# Side-chain chemistry at a nanobody interface with RecX

An acidic protein surface poses a particular problem for a binder: its carboxylates are well hydrated, so covering them costs energy unless new partners replace the water. The site considered here, on the gammaproteobacterial regulatory protein RecX, mixes such groups with hydrophobic side chains and a short loop whose backbone is available for hydrogen bonding. The binder is a nanobody. All structures and changes in binding described below come from computation, and none has been measured.

Target sequence: MTEPRPSQEPKPLTEQELRQWLLGLLSRREYSALELKQKLKQKGASAEQITELLEWAQQRDYQNELRYARMQVNAKLHKGYGWFYISQFCAQQGIKKELQQQLLEELNIDWFEVATLAYRKKYADKPIADYQDKLKRIRYLQSRGFGSDTIQLVFAEIKEE

Starting nanobody: QVQLQESGGGLVQPGGSLRLSCAASGRTRRIRILGWFRQAPGKGREFVASINLSSGSTDYTDSVKGRFTISRDNAKNTMYLQMNNLKPEDTATYYCARLIYSSAYSPEESVSHWGQGTQVTVSS

Predicted structure:
């Protein structure tokens, strides 16, 4: 004799189920605390559960804001972004200003070289055609987040070539 | 542009020493960070050491700390890697590199310019 199964009401996830799910995420990549909070909320965790799960992951070093931020800064540098862009991205991810400054001091970034590589990726060796083309190229580097002093150095170096 | 040329590689016995040199030429005045990567056969290039040419600040991968010393001579636009107590595991092609940032875990993607490489073989 087979009984039909009860209706398909979803059961709330237990803390152990949420921990295992969270470990699965963290085994694949770094996450910011804000990202994990959002994913746990979407999974149905209460505000209290989210706080406890984040603390648990941080205490065991499964989640680390500095490691996340370092990964993101490296990725953005490789894609040719300057600090104004990267800092805004970090802020959007909930990475505090003090941590951003700590990371900036740790990495000792060569902004001139980052900007030069971004310029060469976009324009290669194409000569600047006229003044309007130069302004367009400046605006491109500004939109990537580079500061005016860095941009001036890039154009000074290109002129010497 | 910028050219990087390594020298000083060779064959040594375990426990021995070598000093690698990297001469930078071309438009060198804006180089801030130089370093060394190495590549064993069949493996990727891994970070070894870096130095900030202005501050003298250095970073090393864990496996070489206490055995390798990176240094610079800014007047000669030359960087050095003194390698002591060499082990068979240090056998690799060593590349001079210009980096866009410095960290003990600098990835290959942090490199903007590569040298040609110099072979270091540690064998009894």

Residues are numbered sequentially along each chain, without an antibody numbering scheme. Each round makes substitutions in the parent sequence, the best design up to that point.

At the outset, the binder's CDR3 pairs its backbone with the target's L107 and D110 through I100 and S102. Between them, Y101 lies against the target's N74, L77, L107 and I109. Binder R98 forms salt bridges with target D110 and E113, while R27 and R29 in CDR1 reach an acidic patch at target E157 and E160.

## CDR3 along the target loop

In round 1, S102N/S103T is predicted to reduce binding. Binder N102 keeps the backbone hydrogen bond to target L107, and T103 rests on L107, which serine only grazed. Binder I33 also comes to lie against target N108. These added contacts do not explain the decline, although larger side chains may fit this stretch of CDR3 less comfortably.

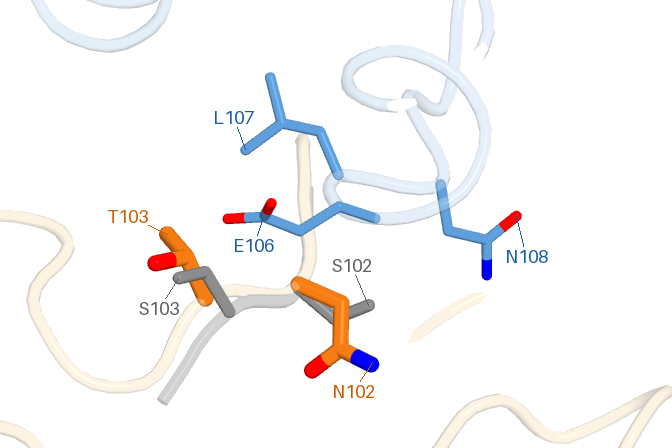
S102N/S103T beside target E106, L107 and N108, with old side chains in gray, new ones in orange and target residues in blue. These views use one predicted model apiece and draw its polar contacts as dashes; the text goes by what most predictions agree on, which may be fewer bonds.

The L99V/S103F variant of round 2 looks, in the model, like a far worse binder than the parent. The original residues make only glancing contact, binder L99 with target D110 and S103 with target E106 and L107, yet the variant cannot be placed reliably on RecX. Phenylalanine may be too bulky here, or valine may alter the shape of CDR3.

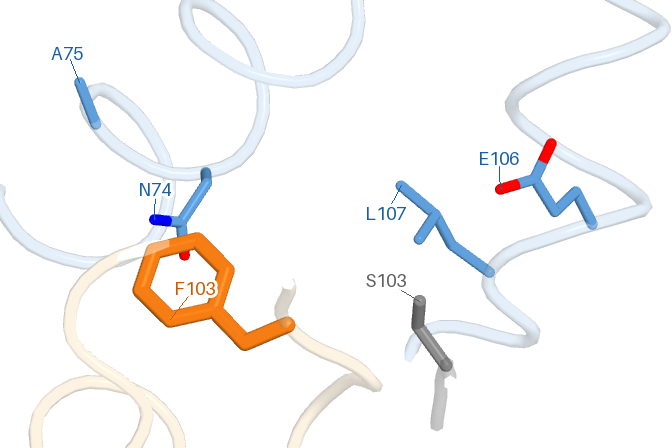
S103F near target N74, A75, E106 and L107, with the variant laid onto the earlier design's pose.

Relative to the parent, I100W/P107G in round 3 is expected to bind much worse. Binder I100 sits against target E113 and V114, while binder P107 only brushes target N74. Again no dependable bound structure emerges. Tryptophan could overfill the space, and replacing proline with glycine could loosen CDR3; the two effects cannot be separated.

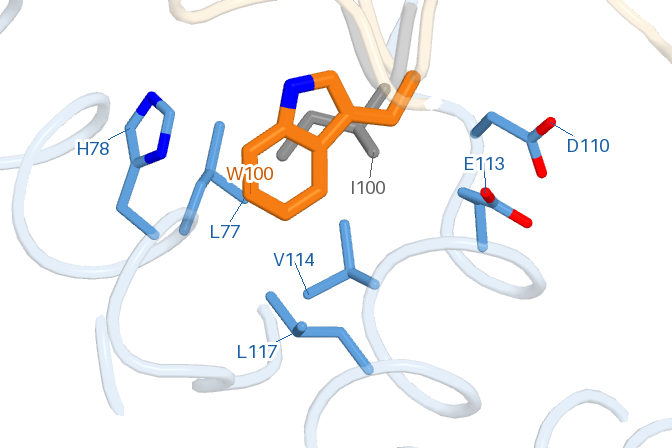
I100W among target L77, H78, D110, E113, V114 and L117.

## The acidic patch and the H78 edge

In round 4, R27K leaves predicted binding essentially unchanged. Arginine lies against target E157 and E160, with a salt bridge and a hydrogen bond to the latter, whereas lysine only skims the patch. Retaining the positive charge may be enough, or these contacts may contribute little.

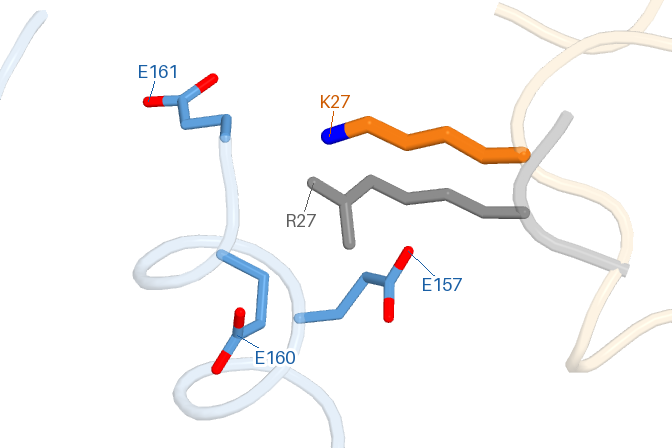
R27K beside target E157, E160 and E161.

Round 5 gives L53W/E109D, which is modelled as a better binder than the parent. Neither leucine nor tryptophan at binder position 53, in CDR2, makes a persistent target contact. Binder D109 rests on target H78 as glutamate did, carrying the same charge on a shorter, less flexible side chain. The contacts do not reveal the source of the gain. Both substitutions enter the parent sequence.

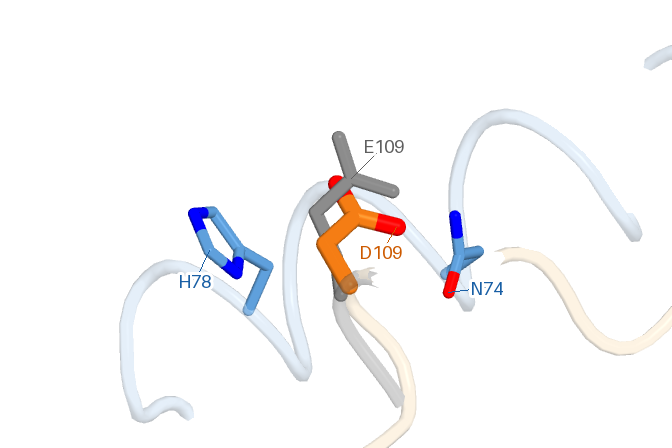
E109D beside target N74 and H78.

Compared with this new parent, R30H/S102A in round 6 probably binds worse, according to the prediction. Binder H30 still lies on target F112, and A102 keeps the backbone bond to target L107, but binder R27 loses its hydrogen bond to the backbone of target E160. Removing a positive charge near the acidic patch is a plausible cause, as is losing the serine hydroxyl.

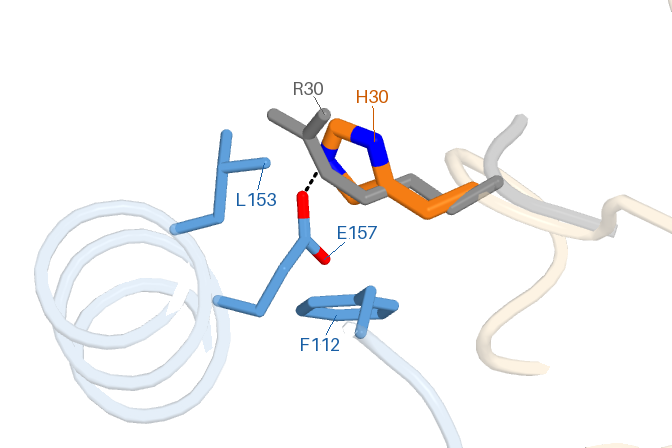
R30H near target F112, L153 and E157.

## The hydrophobic centre

In round 7, I100L is predicted to strengthen binding. Leucine preserves the backbone bond to target D110 and the packing against target E113 and V114, though it gives up a contact that isoleucine makes with target L77 in this parent. Elsewhere, binder R98 gains a salt bridge to target D110, and binder D109 a hydrogen bond to target N74. Moving the side-chain branch away from the backbone may let neighbouring polar groups settle more favorably. L100 is carried forward.

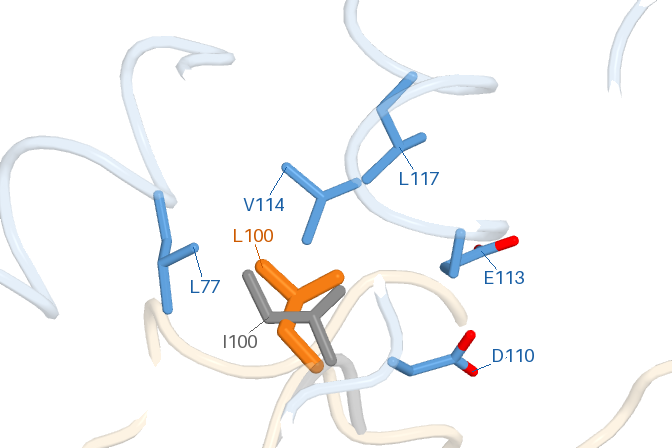
I100L among target L77, D110, E113, V114 and L117.

The N52R/L100V variant of round 8 appears far weaker than the parent in the computation. Binder R52 lies against target N108, which asparagine scarcely reached, and hydrogen-bonds to the backbone of target E106. V100 keeps the contacts of leucine. Farther away, however, binder R29 loses its salt bridges to target E157 and E160, and R27 its contact with target E161. Either the long arginine or the smaller valine could shift the binder enough to disturb CDR1.

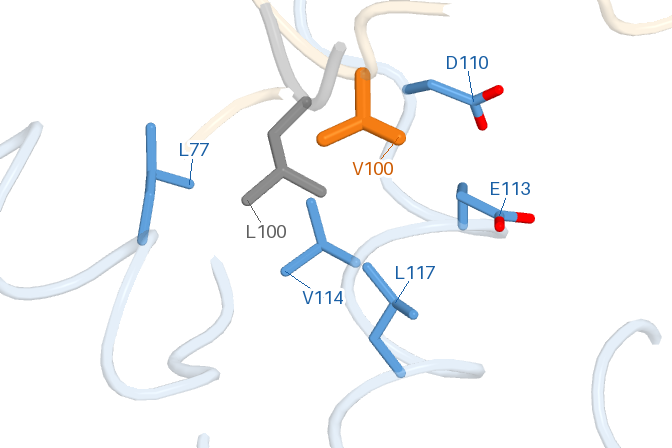
L100V among target L77, D110, E113, V114 and L117.

Relative to the parent, R27K/Y101I in round 9 is expected to bind worse. Binder K27 keeps a hydrogen bond to the backbone of target E157, but loses the salt bridge to that residue and the contact with target E161. I101 touches only target L107, giving up tyrosine's hydrogen bond to N74 and its packing on N74, L77 and I109. Since R27K alone was neutral in an earlier parent, losing the tyrosine is the likelier cause.

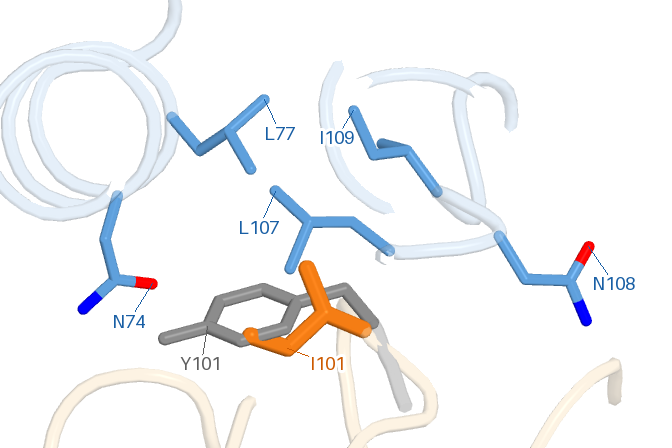
Y101I near target N74, L77, L107, N108 and I109.

In round 10, R30Y/L100G sharply reduces predicted binding. In this parent, binder R30 both rests on target F112 and forms a salt bridge with target E157. Tyrosine cannot supply that charge, and glycine removes the side chain that covers target V114. The model finds no reliable arrangement for the complex, and either change could be responsible.

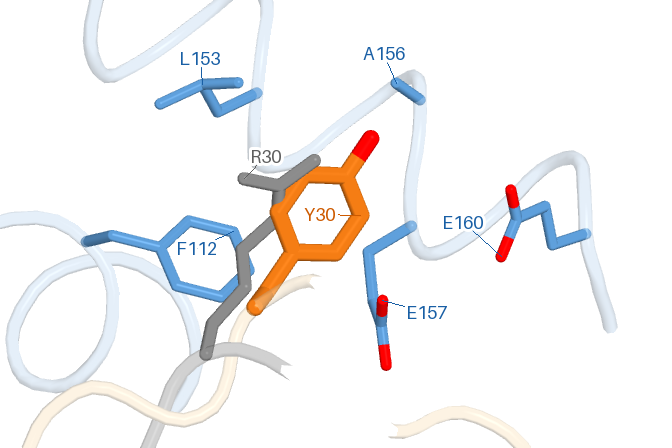
R30Y near target F112, L153, A156, E157 and E160.

## CDR1 and the flanks of the central loop

The A104P variant of round 11 looks like neither a better nor a worse binder in the prediction. Neither residue makes lasting contact with RecX, and CDR3 apparently tolerates proline's backbone restriction here. The parent keeps alanine.

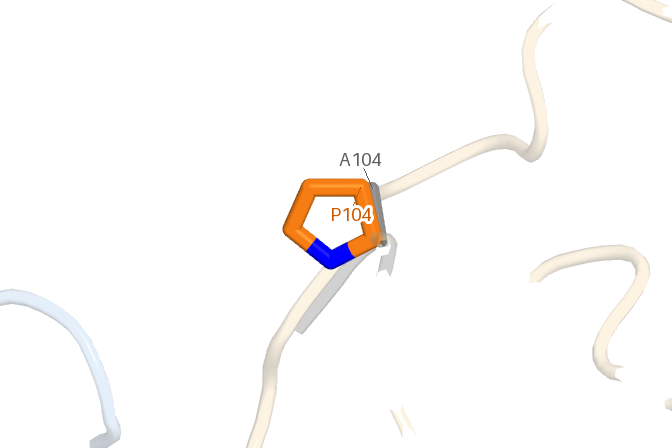
A104P, with no target residue close enough to be drawn.

Round 12 applies R27K alone to the current parent, and the variant is expected to bind about as well. As in round 9, lysine retains the hydrogen bond to the backbone of target E157 while losing the salt bridge and the E161 contact. This neutral result on the same parent points more firmly to Y101I as the cause of that round's decline. Arginine stays.

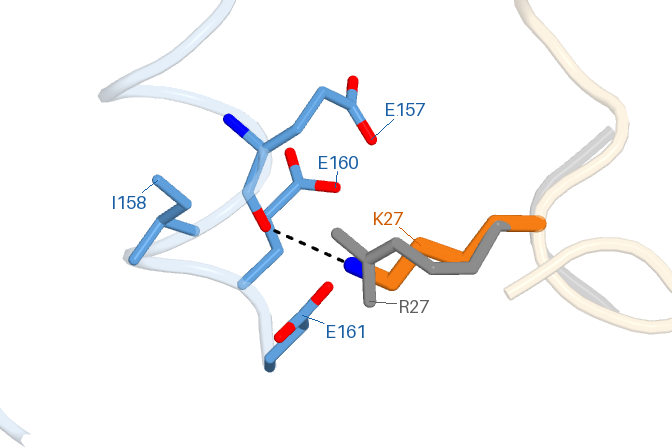
R27K beside target E157, I158, E160 and E161.

In round 13, R30N/D109G is computed to weaken binding. Binder N30 stays on target F112 but exchanges the salt bridge to target E157 for a hydrogen bond. Binder G109 loses the hydrogen bonds that aspartate makes to target N74 and, through its backbone, to H78, and is left barely in reach of either. Both ends of the interface thus give up polar interactions, and either loss may matter.

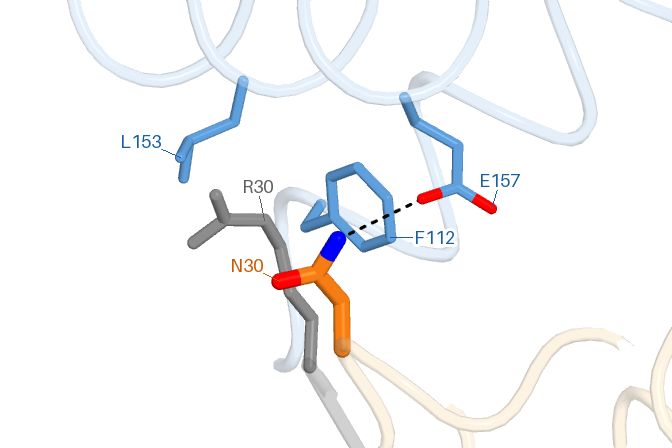
R30N near target F112, L153 and E157.

Round 14's S103M variant is modelled as a much poorer binder than the parent. Methionine lies against target R70 and L107, where serine only grazes E106 and L107, while the distant binder R27 loses contact with target E161. This single substitution shows that added contact need not help. Together with the threonine and phenylalanine variants, it suggests that a larger residue at binder position 103 displaces CDR3 from its preferred seat.

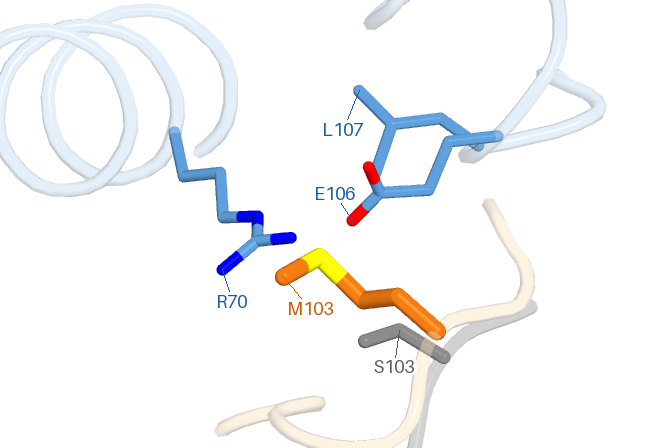
S103M beside target R70, E106 and L107.

Against the parent, R32K/Y101D in round 15 is predicted to bind worse. Binder K32 keeps arginine's contacts with target N108 and D110, packs on N108 as well, and adds a hydrogen bond to the backbone of target I109. D101 still touches target L77, L107 and I109 but loses N74, and binder D109 also loses its hydrogen bond to N74. A carboxylate among hydrophobic side chains is the more plausible liability, although the pair does not isolate it.

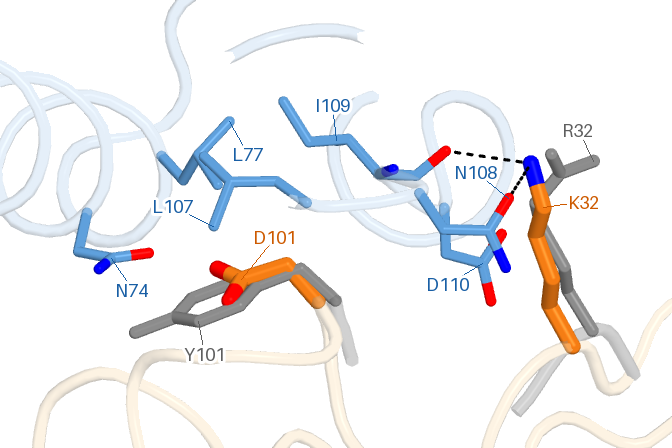
R32K/Y101D near target N74, L77, L107, N108, I109 and D110.

In round 16, I31L/N52D improves predicted binding. Binder position 31 has no sustained target contact with either side chain, whereas D52 forms a hydrogen bond to target N108, which asparagine only brushed. Binder L100 now rests on target L77, and R27 gains a salt bridge to target E161 while also approaching the like-charged target R120. The new bond to N108 is a reasonable explanation, but L31 could contribute by reshaping CDR1. Both substitutions are retained.

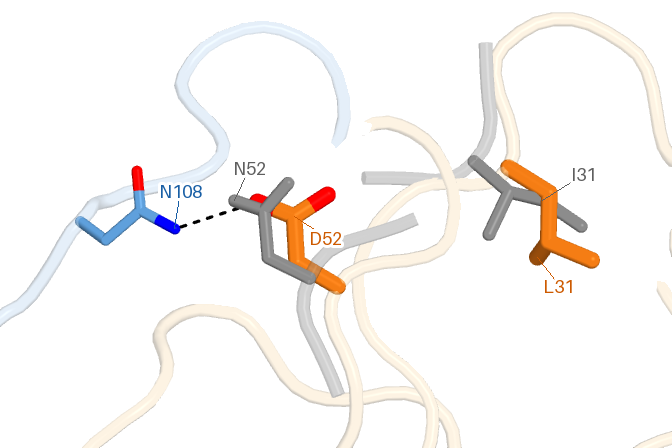
I31L/N52D near target N108.

## What RecX asks of a binder

The best design overall carries I31L, N52D, L53W, I100L and E109D. It is predicted to bind far better than the starting nanobody, and its interface is modelled with confidence.

Final nanobody: QVQLQESGGGLVQPGGSLRLSCAASGRTRRLRILGWFRQAPGKGREFVASIDWSSGSTDYTDSVKGRFTISRDNAKNTMYLQMNNLKPEDTATYYCARLLYSSAYSPEDSVSHWGQGTQVTVSS

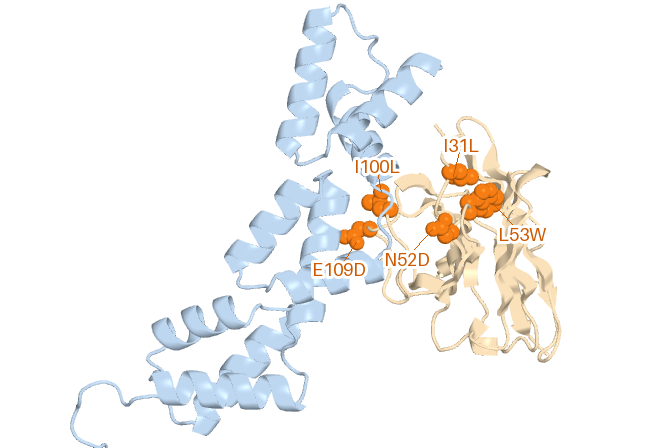
The whole final complex, with RecX in pale blue, the nanobody in pale orange and side chains that differ from the start as orange spheres.

The predictions favor a CDR3 that pairs its backbone with target L107 and D110 and covers the adjoining hydrophobic surface. Leucine suits binder position 100, against target L77, E113 and V114. Tyrosine suits position 101, where it combines broad packing with a hydrogen bond to target N74. Small serines are favored at 102 and 103.

Around this centre, the favored design places short acidic residues opposite target amides: binder D52 at N108, and D109 at N74 beside H78. Each arrived with a second substitution, so its individual benefit is uncertain. Binder R29 and R30 pair with target E157, R32 contacts target N108 and D110, and R98, S112 and H113 engage target E113, though most of these are untested individually. Binder position 27 accepts arginine or lysine.

The clearest change to avoid is bulk at binder position 103, followed by loss of Y101. Paired substitutions also caution against removing the charge at 30, placing arginine at 52, or making position 100 much larger or smaller than leucine. On this surface, the predictions favor preserving the fit of the whole interface over adding contacts at any one position.